# Mutating an antibody Fv against a halobacterial output domain

Our target is a halobacterial output domain-containing protein from Halopelagius, possibly a single domain of it: MNSPNENSNYRPSVAVVEHVAEHLDSDPLALKPLSNAIDPDVLDTFAETGSVAPDSELRFSYLGCDVVVFGDGRVQLSQADDAGDSSDRDE

The binder we start from is an antibody Fv: VH: EVQLVESGGGLVQPGGSLRLSCAASGYTISSNYMNWVRQAPGKGLEWVGDITPLTGKANYNQNFKDRFTISRDKSKNTAYLQMNSLRAEDTAVYYCARGSDSNSPYYAFDYWGQGTLVTVSS VL: DIQMTQSPSSLSASVGDRVTITCRASESITRGKLKFLNWFQQKPGKAPKLLIYSASYLQSGVPSRFSGSGSGTDFTLTISSLQPEDFATYYCHQALILPWAFGQGTKVEIK

Co-folded model of the target and the binder:
Amino acid sequence: MNSPNENSNYRPSVAVVEHVAEHLDSDPLALKPLSNAIDPDVLDTFAETGSVAPDSELRFSYLGCDVVVFGDGRVQLSQADDAGDSSDRDE
Amino acid sequence: EVQLVESGGGLVQPGGSLRLSCAASGYTISSNYMNWVRQAPGKGLEWVGDITPLTGKANYNQNFKDRFTISRDKSKNTAYLQMNSLRAEDTAVYYCARGSDSNSPYYAFDYWGQGTLVTVSS
Amino acid sequence: DIQMTQSPSSLSASVGDRVTITCRASESITRGKLKFLNWFQQKPGKAPKLLIYSASYLQSGVPSRFSGSGSGTDFTLTISSLQPEDFATYYCHQALILPWAFGQGTKVEIK
Repeated sequence: MNSPNENSNYRPSVAVVEHVAEHLDSDPLALKPLSNAIDPDVLDTFAETGSVAPDSELRFSYLGCDVVVFGDGRVQLSQADDAGDSSDRDE
Repeated sequence: EVQLVESGGGLVQPGGSLRLSCAASGYTISSNYMNWVRQAPGKGLEWVGDITPLTGKANYNQNFKDRFTISRDKSKNTAYLQMNSLRAEDTAVYYCARGSDSNSPYYAFDYWGQGTLVTVSS
Repeated sequence: DIQMTQSPSSLSASVGDRVTITCRASESITRGKLKFLNWFQQKPGKAPKLLIYSASYLQSGVPSRFSGSGSGTDFTLTISSLQPEDFATYYCHQALILPWAFGQGTKVEIK
């Protein structure tokens, strides 16, 4: 018996803010807006049940954190990479 | 000044349809979630559904089983609740309520309209 | 779905009284530091008005006699010194998991 509203409606955008706030030991209501890094509606749509394969990844940077959101809605913070990339073109 | 004004309520027979409007002023309707909440006479509050700010996707309380449709018209800064196959149990005051913007990690309904009464006579 | 239960369903109080209303969720509505619980006030014939969001944050324009506390499944709205304009029905609301759910309300009446 599934309960589609209970878990499928917890927004990954909210989970990202919570994870980053916990990592930074900060008040989540005081963080700079997630929309500065990624559109929260796009993020939540990506992780909707059935939208993409469960292991599909959406990656972005937010407040110095390298964020990964999976197609099944899991959120992970990976170690932030250096911002100084000296080889910035593939050409 | 943010204001929300509902209209379109009235008396309707069972099986009938009504479209409610929620005209917003003082902000751009597509910057926030918009919610519909109803209250049957003498009863508590029941969430009907919402519409998302960016994509305009609607989410619904399952109790309405596809009888209700939420939409908006950005050019008129107005949200709509289309109600079909109305039943006596749908008699209520219907409110629109502004939800959080896309930047907020919480959902709260900070501005409400005055409500519009829908009466479905048996 | 998350069920929200308020206590008491009604109470009678005098101007100046301290009033406490409780709200219980059927499962935790806290995630990290975020608390997905709001409080609304509704007077007869009027729309609800947001009082407190995220369990303890006072909405702009709401008097400081209102306060909220709690976490997990148990939350409290307190009115430290009841005023004549505070006689109303109060609703809690969970904002973690769709569908959004309200408590059944607590009516605060003049004694």

Residues are numbered sequentially along each chain, rather than by an antibody scheme. Binder residues carry the label VH or VL, and unlabelled ones belong to the target. Every structure and every effect on binding here is computed, not measured.

Let's look at the site. One side is largely nonpolar: V14, V17, P28 and L29, all in helices, meet CDR-H3 and the VL loops, with D25 and D27 at the edge. N9, Y10 and R11 lie in a loop near the target's N terminus. On another side, CDR-H2 faces an acidic stretch running from D39 through D41 to E48.

Each trial is compared with the parent sequence, meaning the best design so far.

## Trial 1: VL P99F

We begin in CDR-L3 with VL P99F, which is predicted to be damaging. The proline has no consistent contact with the target, and the mutant cannot be placed on the target with confidence, so contacts offer no explanation. Proline restricts the backbone, and it may help to shape this loop. We keep the parent sequence.

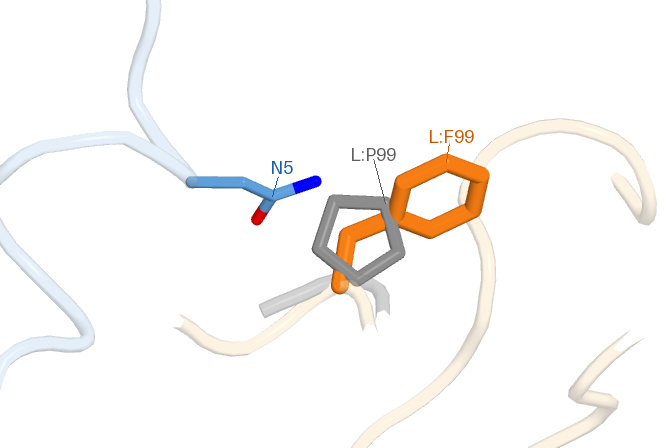
VL P99F laid onto the parent's pose near N5, with the old side chain in gray, the new one in orange and target residues in blue. Each close-up shows one of several predicted models, with close polar atoms joined by dashes; some don't hold up in repeat predictions, and the text doesn't count them.

## Trial 2: VL Y57T

With VL Y57T, in CDR-L2, the modelled interaction gets weaker. The tyrosine hydrogen-bonds to D27 and rests against L29, while the threonine mutant yields no reliable binding arrangement. Threonine still has a hydroxyl, but it lacks the ring and is much shorter, so it plausibly cannot reach across to this surface. The tyrosine stays.

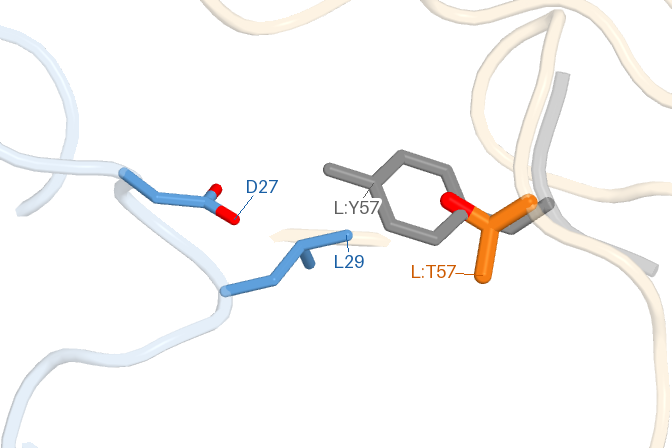
VL Y57T shown with target residues D27 and L29.

## Trial 3: VH Y107F

Next comes VH Y107F in CDR-H3, and the prediction is that it is harmful. In the parent sequence the tyrosine only grazes R11, and with phenylalanine the position of the Fv becomes uncertain. All we have removed is a hydroxyl, so a polar group may be useful here, although that faint contact hardly accounts for the result. We discard the mutation.

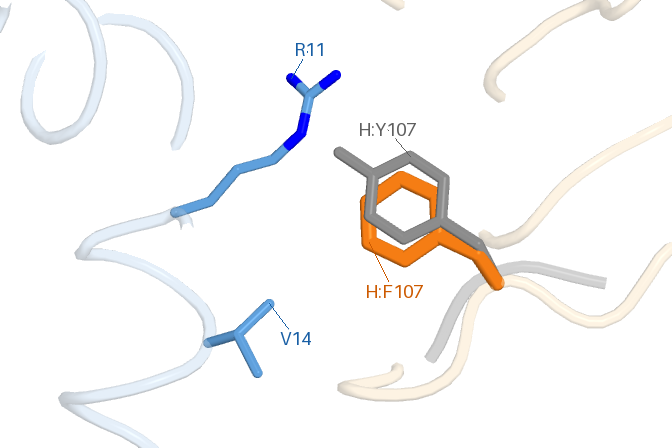
VH Y107F with R11 and V14 of the target.

## Trial 4: VH L54Y/VL P99A

Made together, VH L54Y/VL P99A weaken the modelled interaction. VH L54, in CDR-H2, lies against D41 and V42 and hydrogen-bonds to D41 through the backbone, whereas VL P99 has no lasting target contact. The double mutant gives no trustworthy model of the complex.

A tyrosine could be too bulky beside D41, or CDR-L3 could miss its proline, as it may have in trial 1. We cannot separate these possibilities, and neither mutation is kept.

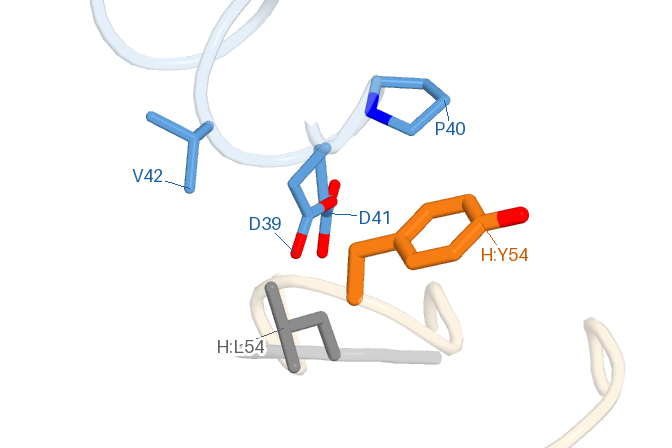
VH L54Y laid onto the parent's pose, beside D39, P40, D41 and V42.

## Trial 5: VH K57R/Y106V

Now take VH K57R/Y106V: the modelled interaction gets much stronger. In CDR-H2, the lysine lies against E48, and the arginine keeps that contact while forming a salt bridge with it. In CDR-H3, the valine touches L29, just as the tyrosine did.

Both have reasonable chemistry. A positive side chain complements a glutamate, and a compact hydrophobic one may sit more comfortably against a leucine than a large ring does. Because they arrive together, this trial cannot assign the gain to either. The double mutant becomes the parent sequence.

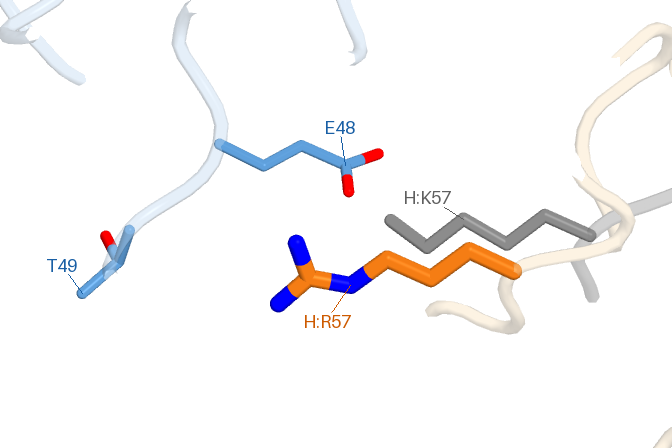
VH K57R shown with target residues E48 and T49.

## Trial 6: VL L98Y

Back in CDR-L3, VL L98Y is predicted to be advantageous. The leucine touched N9 in the starting design, but in the current parent sequence it has no steady partner. The tyrosine reaches R11 and lies against it. Aromatic rings often pair well with arginine's flat, charged end, so this added contact is a likely source of the gain. We carry VL Y98 forward.

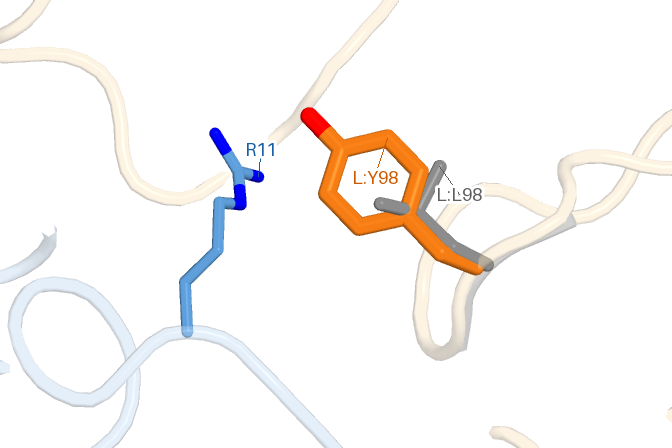
VL L98Y next to the target's R11.

## Trial 7: VH Y107D

VH Y107D is predicted to be tolerated, with no clear gain or loss. By now the tyrosine sits against R11. You might expect an aspartate to form a salt bridge there, but it only brushes the arginine.

Meanwhile the neighbours adjust. VH P105 gains a backbone hydrogen bond to R11 and a contact with V14, VL W100 settles against R11, and VH V106 loses touch with L29. These shifts may offset one another. Together with trial 3, this suggests that polarity matters more here than a ring, though the parent sequences differ. We stay with tyrosine.

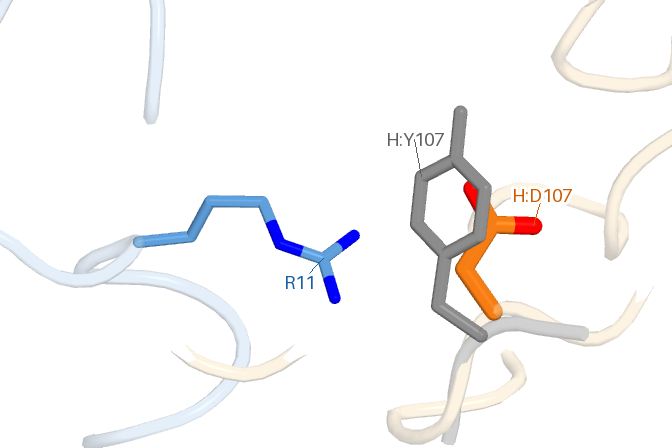
VH Y107D next to the target's R11.

## Trial 8: VH N103D

Elsewhere in CDR-H3, VH N103D comes out as harmless in the prediction, though no better. The asparagine touches P33 and hydrogen-bonds to both the side chain and the backbone of S35. Aspartate, almost identical in shape, keeps the P33 contact and the side-chain bond but loses the backbone one. What remains is apparently enough. The parent sequence is unchanged.

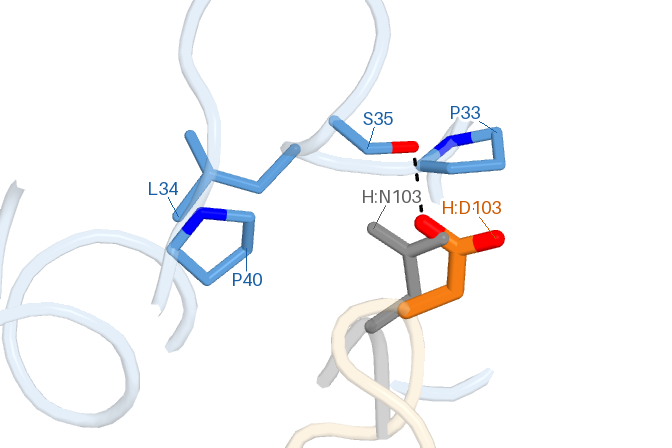
VH N103D among target residues P33, L34, S35 and P40.

## Trial 9: VH T52E

For VH T52E, in CDR-H2, the modelled interaction gets far weaker. The threonine hydrogen-bonds to D41 in the parent sequence. Glutamate loses that bond and makes only glancing contact with D41 and T45. We have exchanged a small hydrogen-bond donor for a longer, negative side chain facing an acidic surface, so charge repulsion probably adds to the cost. The threonine remains.

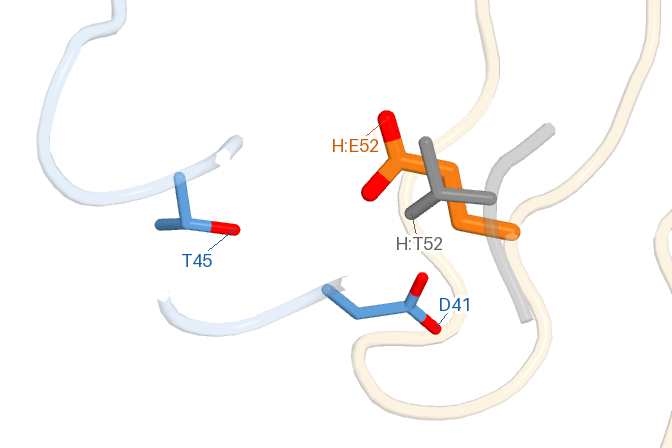
VH T52E with D41 and T45 of the target.

## Trial 10: VL K33R

Moving to CDR-L1, VL K33R leaves the modelled interaction about as strong as before. The lysine forms a salt bridge with D25 and lies along P28. Arginine does both, and it also touches S26 and hydrogen-bonds to its backbone. Those extras bring no clear benefit, perhaps because either residue already supplies the positive charge that D25 calls for. We retain the lysine.

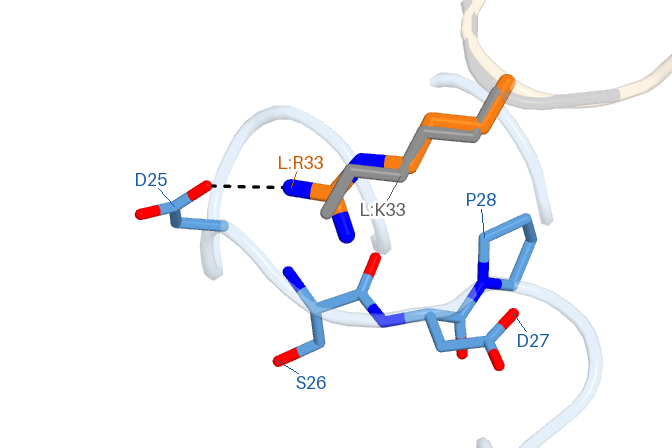
VL K33R beside target residues D25, S26, D27 and P28.

## Trial 11: VL Y57N/W100F

The pair VL Y57N/W100F is predicted to be harmful. At this stage VL Y57 rests against L29, without its original hydrogen bond to D27, and asparagine only skims that leucine. In CDR-L3, VL W100 has a marginal contact with R11, while phenylalanine has no persistent one.

Both side chains shrink and both lose contact. Poorer coverage of L29 would agree with trial 2, but the tryptophan may matter too, and we cannot apportion the loss. Neither mutation goes forward.

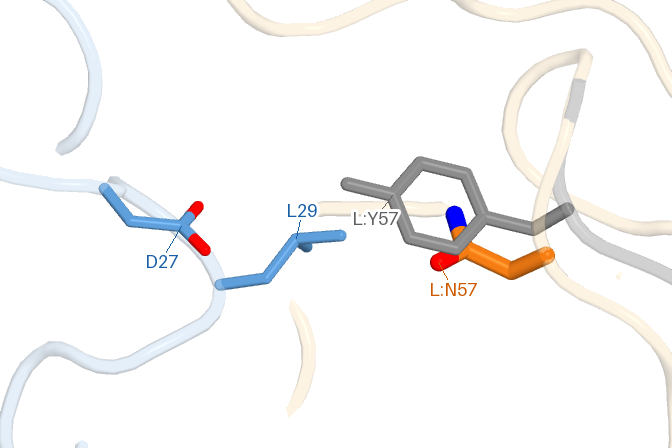
VL Y57N shown with target residues D27 and L29.

## Trial 12: VL K33I

Placing a hydrophobic residue in CDR-L1 with VL K33I is predicted to be damaging. Isoleucine preserves the lysine's contact with P28, but it cannot make the salt bridge to D25. So lysine and arginine perform alike, and the uncharged residue falls behind. The natural inference is that this position contributes through its charge. The lysine stays in place.

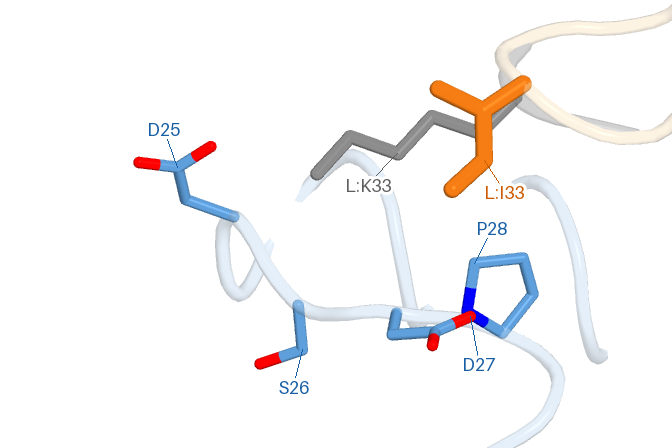
VL K33I beside target residues D25, S26, D27 and P28.

## Trial 13: VH Y33M

In CDR-H1, VH Y33M makes the modelled interaction weaker. The tyrosine hydrogen-bonds to R11, whereas methionine finds no stable contact with the target. VH S102 also loses its contact with P40. A rigid ring can hold a hydroxyl out toward the arginine in a way that flexible methionine cannot imitate, which probably explains the loss. We keep the tyrosine.

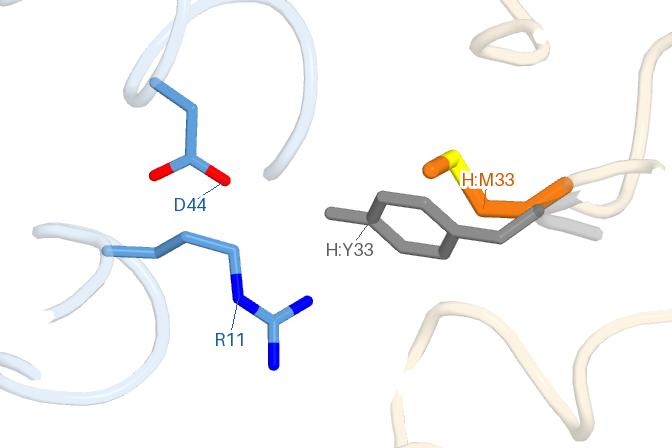
VH Y33M with R11 and D44 of the target.

## Trial 14: VH L54S

Returning to CDR-H2, we find that VH L54S is predicted to be helpful. In the parent sequence, the leucine presses against D39 and D41, a nonpolar side chain beside carboxylates. Serine hydrogen-bonds to both and preserves the backbone bond to D41. Next door, VH T55 gains a contact with V42.

A small hydroxyl-bearing residue seems to match this acidic spot better. The tyrosine in trial 4 also had a hydroxyl, but it was far larger and came with a second mutation. VH S54 joins the parent sequence.

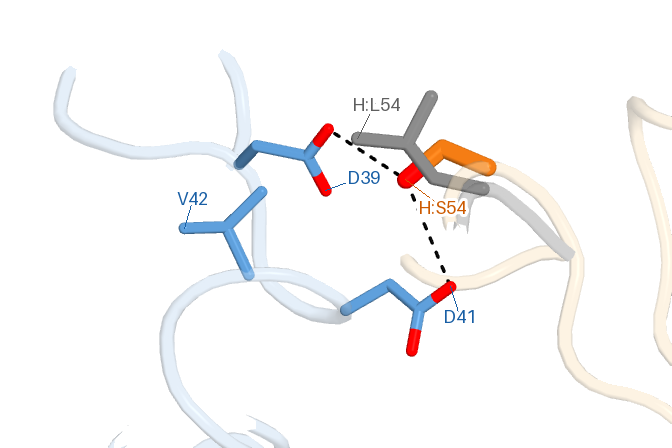
VH L54S among target residues D39, D41 and V42.

## Trial 15: VH R57K

Restoring the original lysine with VH R57K is predicted to be tolerated, making little difference either way. Here the arginine forms salt bridges with D41 and E48, and it touches and hydrogen-bonds to T45. Lysine lies against E48 and keeps only that bridge. VH T52 and VH T55 lose their hydrogen bonds to D41, while VH S102 gains one and VH S54 comes to rest against that aspartate.

Either positive residue therefore seems to serve. This hints that VH Y106V contributed much of the gain in trial 5, although the surrounding sequence has changed since then. The arginine is retained.

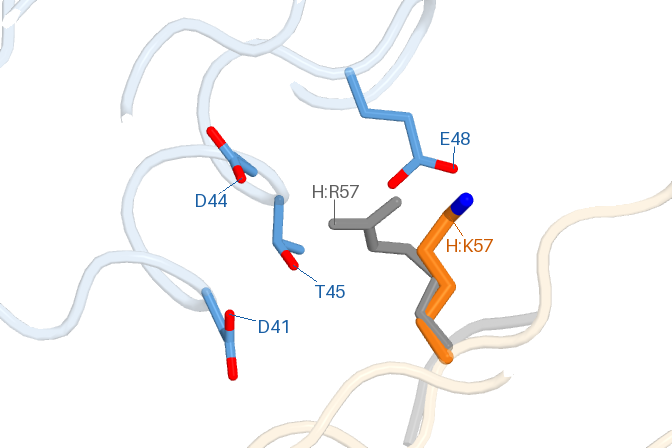
VH R57K facing target residues D41, D44, T45 and E48.

## The final design

The best design overall comes from trial 14 and carries VH L54S/K57R/Y106V with VL L98Y: VH: EVQLVESGGGLVQPGGSLRLSCAASGYTISSNYMNWVRQAPGKGLEWVGDITPSTGRANYNQNFKDRFTISRDKSKNTAYLQMNSLRAEDTAVYYCARGSDSNSPVYAFDYWGQGTLVTVSS VL: DIQMTQSPSSLSASVGDRVTITCRASESITRGKLKFLNWFQQKPGKAPKLLIYSASYLQSGVPSRFSGSGSGTDFTLTISSLQPEDFATYYCHQALIYPWAFGQGTKVEIK

Its modelled interaction is much stronger than that of the starting design, and its interface is predicted with confidence.

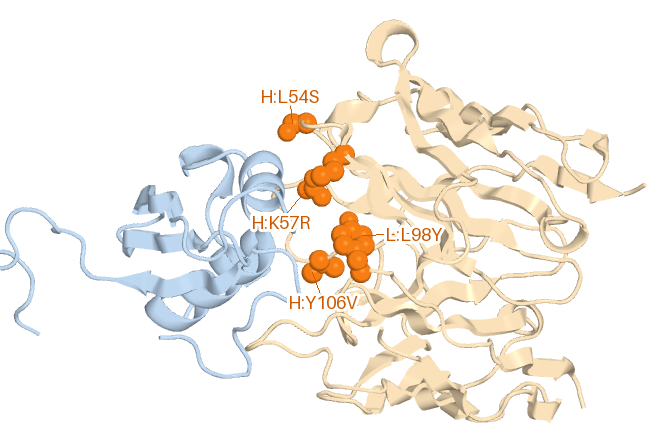
The whole final complex, with the target in pale blue, the binder in pale orange and the side chains that differ from the start as orange spheres.

## What this target wants from a binder

At the acidic stretch, the predictions favor small hydrogen-bond donors and a positive charge. VH T52, VH S54 and VH T55 gather around D41, with the serine also reaching D39, and arginine or lysine at VH 57 pairs with E48. Glutamate at VH 52 is strongly disfavored. Opposite D25, VL 33 likewise does better with lysine or arginine than with isoleucine.

Around R11, the predictions favor tyrosine, hydrogen-bonding from VH 33 and making side-chain contact from VL 98. VH 107 accepts tyrosine or aspartate, but phenylalanine fares worse. Nearby in CDR-H3, VH 103 can meet S35 with asparagine or aspartate.

The nonpolar patch of V14, V17, P28 and L29 is covered by VH P105, VH V106, VL L34, VL F36 and VL Y57, though not all of these were tested. The predictions favor keeping that cover, and they argue against shortening VL Y57 or replacing VL P99, even though the proline makes no steady contact with the target.